A nanobody against a Coxiella burnetii cupin superfamily protein

The nanobody covers a patch of strands, loops and a short helical stretch on a cupin superfamily protein from Coxiella burnetii. The surface is rich in glutamates, with basic, aromatic and aliphatic side chains scattered among them. Nothing here is measured in an experiment: the structures and binding effects are all computed.

Target sequence: MINIKTRRIIMRSKKHNIIEKYGLESLPEEGGHFKLIEKSDHKISVPKERYESGERYAFSLIYYCLGKNEFSAWHRLKSDEEWQWQEGGPLNLYMIVSDGTFNKVKLSPTSDPKSVSSFVVPKDTWFSAFIDTQTEEDCSLVTCKVTPAFEWEDFEIGNREELIKQFPQHAKIIKEFSRTIGKENDDDENEEKGEVYSRSFTL

Starting nanobody: EVQLVESGGGQVETGGSLRLSCQASGSTSKINMIAWFRQRPGKEREFVATIDVKSGTTTYGSSVKGRFTISRDNAKSTVYLQMNSLKPEDTAVYYCYAEQRRGVSWGQGTQVTVSS

Predicted starting complex, target first:
């Protein structure tokens, strides 16, 4: 009776249109939506000390989409990952290098001198992503190319408590873009009051 | 184009064993890798095990390594997950996942419940 207006607004969201247009699906662990565009069928040799099997496919490529209330949770890969902006609003990449250095990059159309259209997140870098909510765009679409190709065994989702222990100077931002995995549900409504930096990272 | 059907879920006591099956049908000749994921209550889906279709190479998530074994029967287009030494924290919906060169497919899931 009353939900027609809400339904129409939801049905016309840009995020839902992009998900439908590209056939995107929920991405496990990290969050957001993705579609596998291509995984190379060419195998290459890789160092066994880094990749146990000694081989990987040459690359994998996905579409990846984030909406306003979503984030790519802190994670790292054994391979480099190139993020390339496609459409929608600007997307922010936050990175913590192993020495604790924090870096950030904004992906957007090339007209913004403070942003780039693509960026390679180096292997072994903790990173997360979220969209800028200052525009009317409710989502951002990128491609992500992993070289050598993505395998789930190369993926490590960040554990909130362990990351904060390792990088206590970044505790706030780690809490904001982390998920709890493999632990009891000590879920953290406590993201709490200083929360101008919680889920709604607006600005 | 690929359909995946899981079976073999159920209820078991701590320390017990179950074997899950994932039968693939449809355009299965292009599948590169089959995996098991699980979703514990209130959590996102998480990686459990993979098997590369060509090489037979297997990998495991750290929480299940040594207890779970993924294997396949090529004649039946079926992948198995043998789960031994089950713990209450293994309670989850288990999903089969298949990756082709272009695209992925998920099964509907099968419930595993491990009672203390």
């Amino acid at each position: 009776m009353i939900n027609i207006k809400t339904r129409r607004i939801i049905m016309r969201s840009k995020k839902h249109n992009i998900i439908e247009k590209y056939g995107l699906e929920s991405l496990p662990e990290e969050g957001g939506h993705f579609k596998l565009i291509e995984k190379s069928d060419h195998k290459i040799s890789v160092p066994k000390e880094r990749y146990e099997s000694g081989e990987r496919y040459a690359f994998s490529l996905i579409y990846y989409c984030l909406g306003k209330n979503e984030f790519s949770a802190w994670h790292r890969l054994k391979s480099d990952e190139e993020w390339q902006w496609q459409e929608g609003g600007p997307l922010n990449l936050y990175m913590i290098v192993s020495d604790g250095t924090f870096n950030k990059v904004k992906l957007s159309p090339t007209s913004d001198p403070k942003s780039v259209s693509s960026f390679v997140v180096p292997k072994d870098t903790w990173f997360s992503a979220f969209i800028d909510t200052q525009t009317e765009e409710d989502c951002s679409l990128v491609t992500c190319k992993v070289t050598p190709a993505f395998e789930w065994e190369d993926f490590e989702i960040g554990n909130r408590e362990e990351l904060i222990k390792q990088f206590p100077q970044h505790a706030k931002i780690i809490k904001e873009f982390s998920r709890t995995i493999g632990k009891e549900n000590d879920d953290d409504e406590n993201e709490e009051k200083g929360e101008v930096y919680s889920r709604s990272f607006t600005l | 184009e690929v359909q995946l059907v899981e079976s073999g879920g159920g209820q078991v006591e701590t320390g017990g064993s179950l074997r899950l099956s994932c039968q693939a049908s449809g355009s299965t000749s292009k599948i590169n890798m089959i995996a098991w994921f699980r979703q514990r209550p209130g959590k996102e889906r998480e990686f459990v095990a993979t098997i590369d279709v060509k090489s037979g190479t297997t990998t495991y998530g750290s929480s299940v390594k040594g207890r779970f074994t993924i294997s396949r029967d090529n004649a039946k287009s079926t992948v198995y997950l043998q789960m031994n030494s089950l713990k209450p924290e293994d309670t989850a919906v288990y999903y089969c996942y298949a990756e082709q060169r272009r695209g992925v497919s998920w099964g509907q899931g099968t419930q595993v419940t491990v009672s203390s």

Numbering runs sequentially along each chain, with no antibody scheme. At the start, the binder's CDR3 lies along the target strand carrying Leu36 to Lys39, and its framework residues Phe37 and Phe47 rest against target Trp152. Each trial is made from and compared with the template, meaning the best design so far.

Trial 1 makes the CDR3 swap R102F, and predicted binding is about the same. Binder Arg102 only grazes target Leu36 and Ile37, whereas the phenylalanine lies against target Glu38. The pose shifts, and binder Glu46 loses its contact with target Glu29. The starting design remains the template.

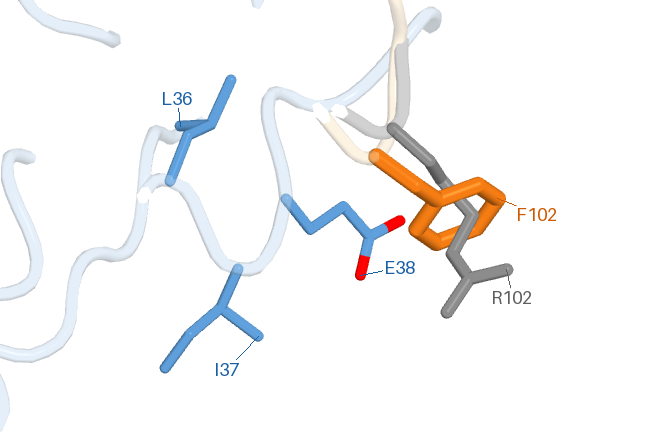
R102F, with the old side chain in gray, the new one in orange, and target Leu36, Ile37 and Glu38 in blue. In every panel, a dashed line is a polar contact in that particular model; some don't hold up in repeat predictions, and the text doesn't count them.

Trial 2 combines M33R in CDR1 with R102F, for a predicted gain. Binder Met33 has no steady partner, but arginine forms salt bridges with target Glu151 and Glu153, despite sitting near the positive charge of target Lys39. Binder Phe102 again meets target Glu38, and the pose shifts, costing binder Glu44 its salt bridge with target Arg179. Since R102F alone is neutral, the gain probably comes from adding a positive charge beside the two glutamates. Both swaps enter the template.

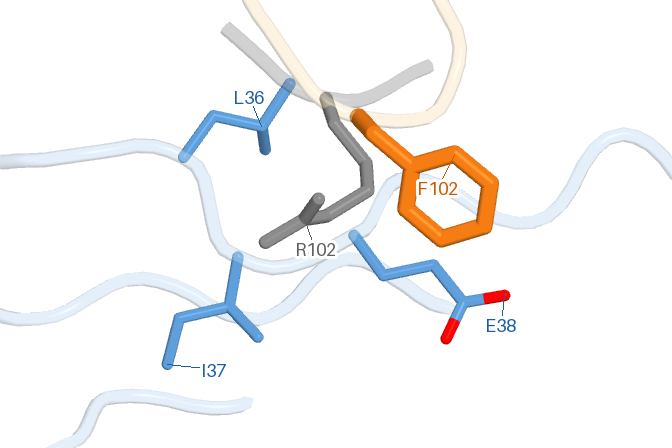
The R102F swap of trial 2, with target Leu36, Ile37 and Glu38.

In trial 3, R101H in CDR3 makes predicted binding much weaker. Binder Arg101 forms salt bridges with target Glu38 and Asp41, and its backbone hydrogen-bonds to that of target Lys39. The variant cannot be placed reliably, so its contacts are unknown. Histidine is shorter and mostly uncharged, which likely suits the acidic pair poorly. The swap is dropped.

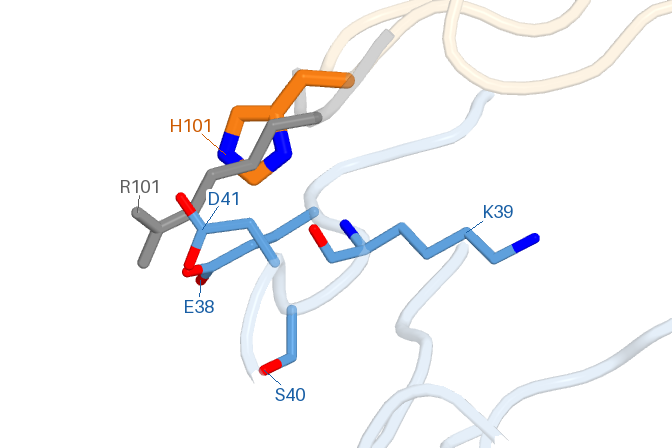
R101H beside target Glu38, Lys39, Ser40 and Asp41.

Trial 4 pairs R101H with V104I, and the predicted loss is large. In the template, Val104 of CDR3 rests on target Leu36, while the variant has no dependable pose. R101H does similar damage alone, so all we learn about the isoleucine is that it fails to rescue it. Neither swap is kept.

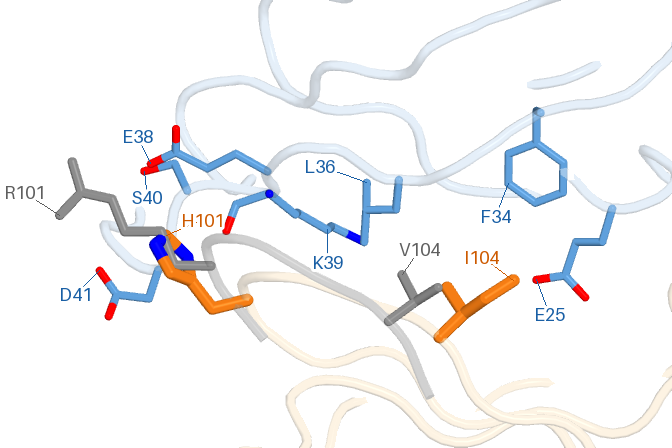
R101H and V104I, with target residues including Leu36, Glu38 and Asp41.

Trial 5 introduces G103S in CDR3, and the predicted effect is positive. Glycine and serine both merely brush target Leu36, although binder Arg33 gains a contact with target Tyr57. The local contacts do not explain the result; serine may make the loop less flexible. Ser103 joins the template.

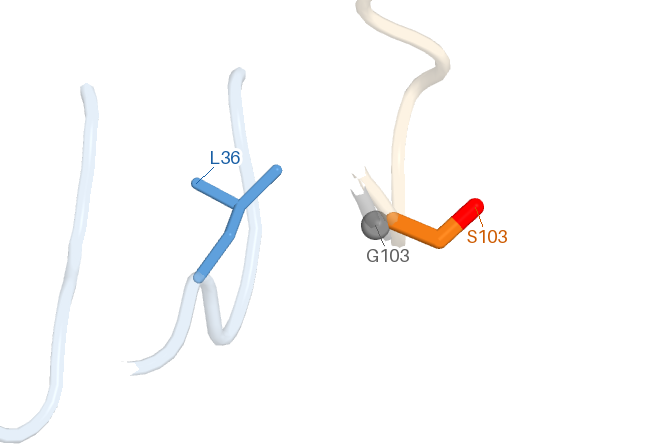
G103S next to target Leu36.

Trial 6 tests F102N, which gives a large predicted loss. The binder's ring lies against target Glu38, and with asparagine no reliable pose emerges. A small amide plausibly cannot cover the glutamate's carbon chain as the ring does. Phe102 stays.

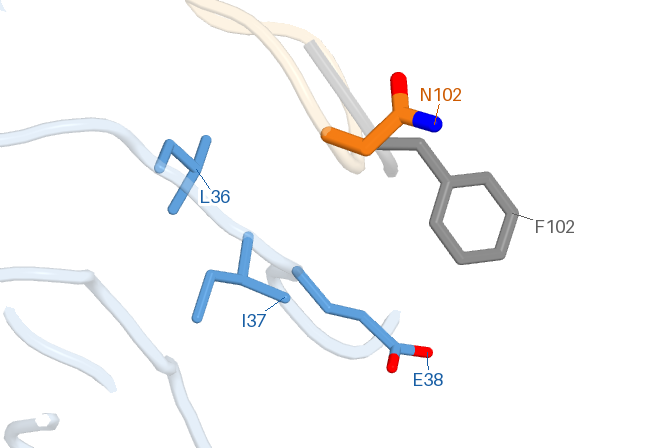
F102N with target Leu36, Ile37 and Glu38.

With D52M in CDR2, trial 7 leaves predicted binding far weaker. Binder Asp52 makes a salt bridge with target Lys43 and a hydrogen bond to target Tyr57. Methionine has no charge and is poor at hydrogen bonding, which may be why this variant's placement is uncertain. The template is unchanged.

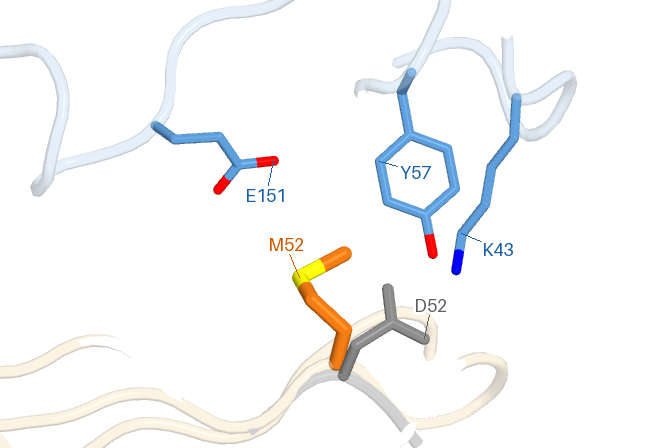
D52M laid onto the earlier design's pose, with target Lys43, Tyr57 and Glu151.

Trial 8 tries D52Q, and the predicted effect is strongly negative. Glutamine can form hydrogen bonds, yet the model finds no convincing pose. Polarity alone seems insufficient beside target Lys43 and Tyr57, where aspartate's charge or shorter length may matter. The swap is discarded.

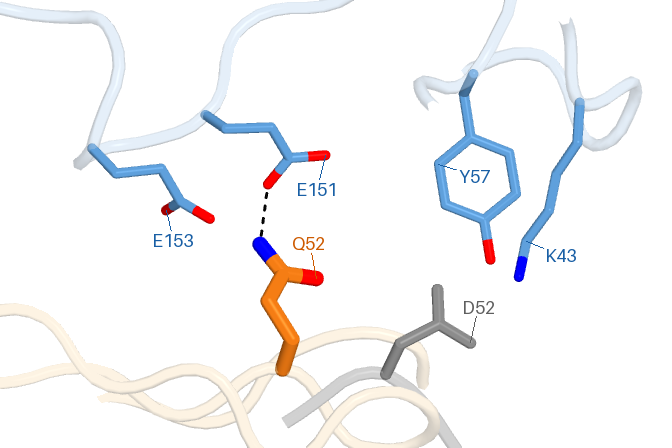
D52Q with target Lys43, Tyr57, Glu151 and Glu153.

In trial 9, F102I brings a large predicted loss. No trustworthy pose remains to show whether isoleucine can replace the ring against target Glu38, but hydrophobicity alone appears not to be enough. Arginine does about as well as phenylalanine in the starting background, so the position may prefer a long side chain with a flat end. The template keeps Phe102.

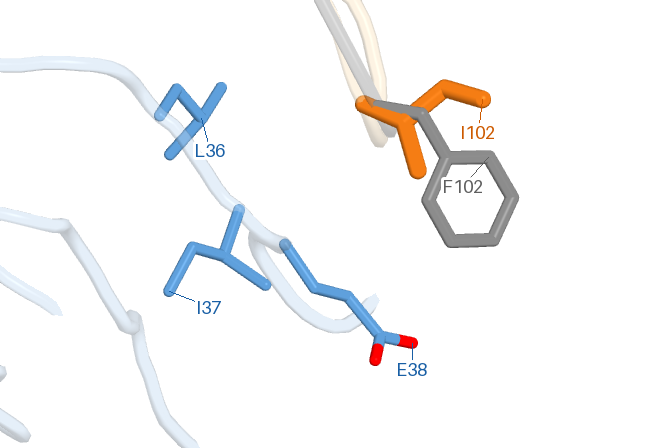
F102I with target Leu36, Ile37 and Glu38.

Trial 10 makes the swap D52I, and predicted binding is much weaker. Isoleucine offers neither a charge for target Lys43 nor a side-chain hydrogen bond for target Tyr57, and the binder cannot be positioned with confidence. Flexible, polar and branched replacements all lose, which suggests that the short carboxylate matters. Asp52 is retained.

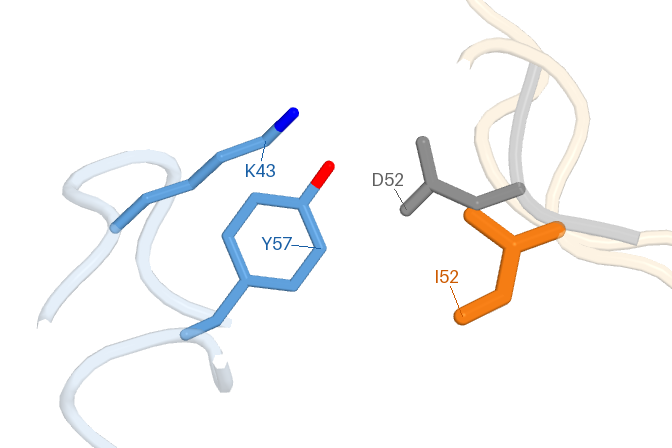
D52I near target Lys43 and Tyr57.

Trial 11 combines N32Y in CDR1 with S55K in CDR2, leaving predicted binding essentially unchanged. Both original residues touch the target only lightly. Binder Tyr32 lies against target Lys39, Asp41 and Tyr57 and hydrogen-bonds to the Lys39 backbone, while binder Lys55 forms a salt bridge with target Glu55. However, the pose shifts: binder Asp52 loses both partners, binder Arg33 leaves target Tyr57, and binder Glu46 approaches the like-charged target Glu29. The gains and costs may cancel, and neither swap is carried forward.

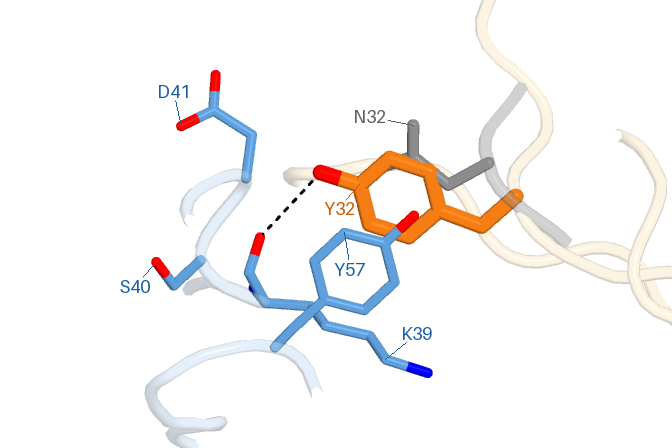
N32Y with target Lys39, Ser40, Asp41 and Tyr57.

Trial 12 tests R101K, and the predicted effect is neutral. Lysine keeps the salt bridges with target Glu38 and Asp41 and the backbone hydrogen bond with target Lys39. Set beside the histidine result, this suggests that the position needs a positive charge on a long side chain. The template keeps Arg101.

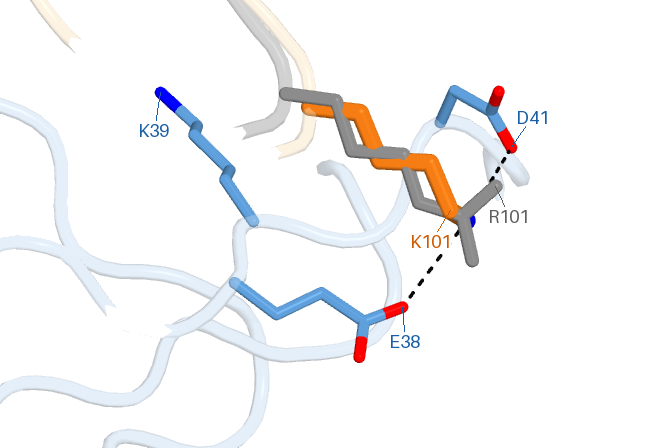
R101K with target Glu38, Lys39 and Asp41.

In trial 13, N32L makes predicted binding stronger. Binder Asn32 only skims target Asp41 and Tyr57, whereas leucine settles against both and against target Lys39. The pose shifts and binder Arg33 loses contact with Tyr57, but binder Asp52 keeps its partners. Leucine may fill this spot with less disruption than tyrosine, though the second swap in trial 11 clouds that comparison. Leu32 enters the template.

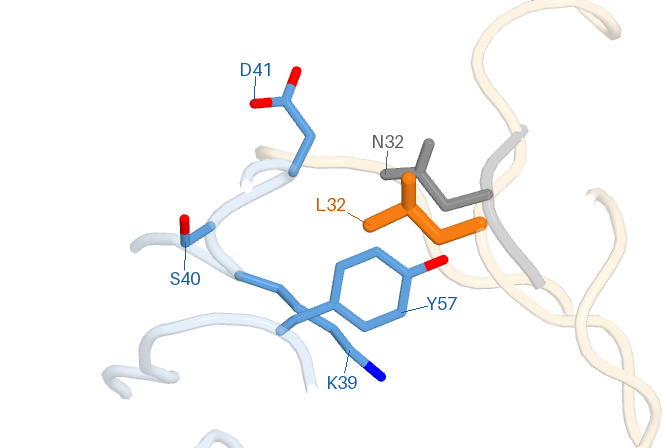
N32L with target Lys39, Ser40, Asp41 and Tyr57.

Trial 14 puts K54T into CDR2, with no clear predicted gain or loss. Binder Lys54 has no lasting contact, while threonine hydrogen-bonds to target Lys43. In the shifted pose, binder Thr57 also meets target Ser53. The contacts do not explain why these additions bring no benefit, and the swap is left out.

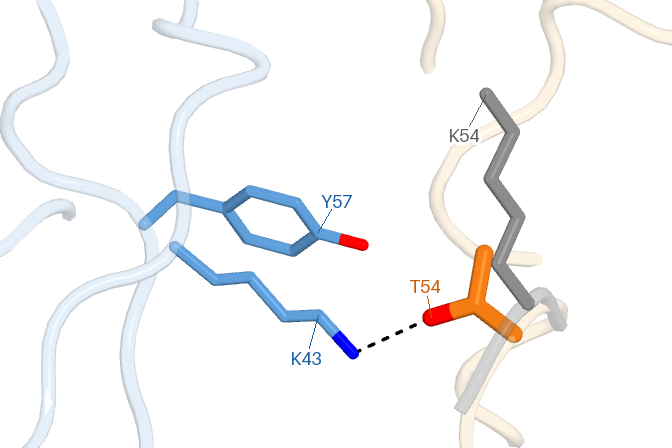
K54T near target Lys43 and Tyr57.

Trial 15 restores two starting residues with L32N and R33M, and the predicted effect is strongly negative. The pose shifts, with binder Asn32 just brushing target Tyr57 and binder Met33 just brushing target Trp152. The leucine's packing and the salt bridges to target Glu151 and Glu153 disappear together, so the loss cannot be divided between the swaps. Neither is kept.

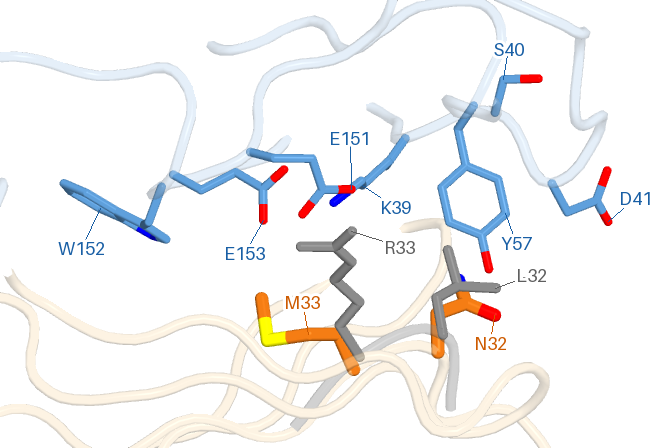
L32N and R33M, with target residues including Lys39, Tyr57, Glu151, Trp152 and Glu153.

The best design overall is the template from trial 13, carrying N32L, M33R, R102F and G103S. Its predicted binding is much stronger than that of the starting design, and its modelled interface is moderately confident.

Final nanobody: EVQLVESGGGQVETGGSLRLSCQASGSTSKILRIAWFRQRPGKEREFVATIDVKSGTTTYGSSVKGRFTISRDNAKSTVYLQMNSLKPEDTAVYYCYAEQRFSVSWGQGTQVTVSS

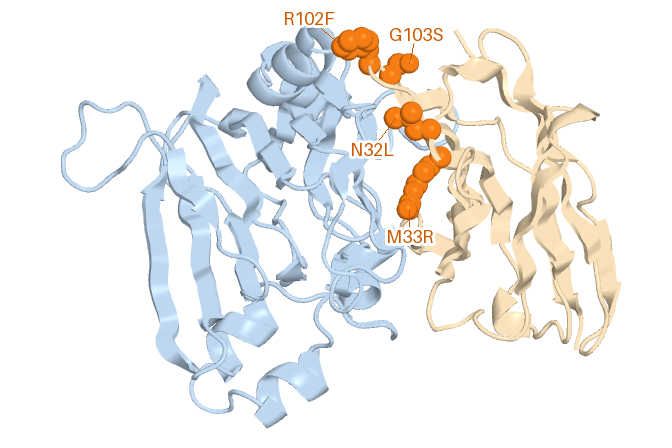
The whole final complex, with the target in pale blue, the binder in pale orange, and side chains that differ from the start as orange spheres.

Against this target, the predictions favor charges matched site by site. That means arginine at binder position 33 for target Glu151 and Glu153, arginine or lysine at 101 for target Glu38 and Asp41, and aspartate at 52 for target Lys43 and Tyr57. Around these, they favor leucine at binder position 32 against target Lys39, Asp41 and Tyr57, a large flat side chain such as phenylalanine at 102, and serine over glycine at 103. Binder Phe37 and Phe47 on target Trp152, and binder Val104 on target Leu36, supply hydrophobic contacts, though no trial isolates their value.

The predictions argue against histidine at binder position 101, asparagine or isoleucine at 102, the uncharged replacements tried at 52, and returning 32 and 33 together to their starting residues. They also give little reason to add contacts that displace existing ones.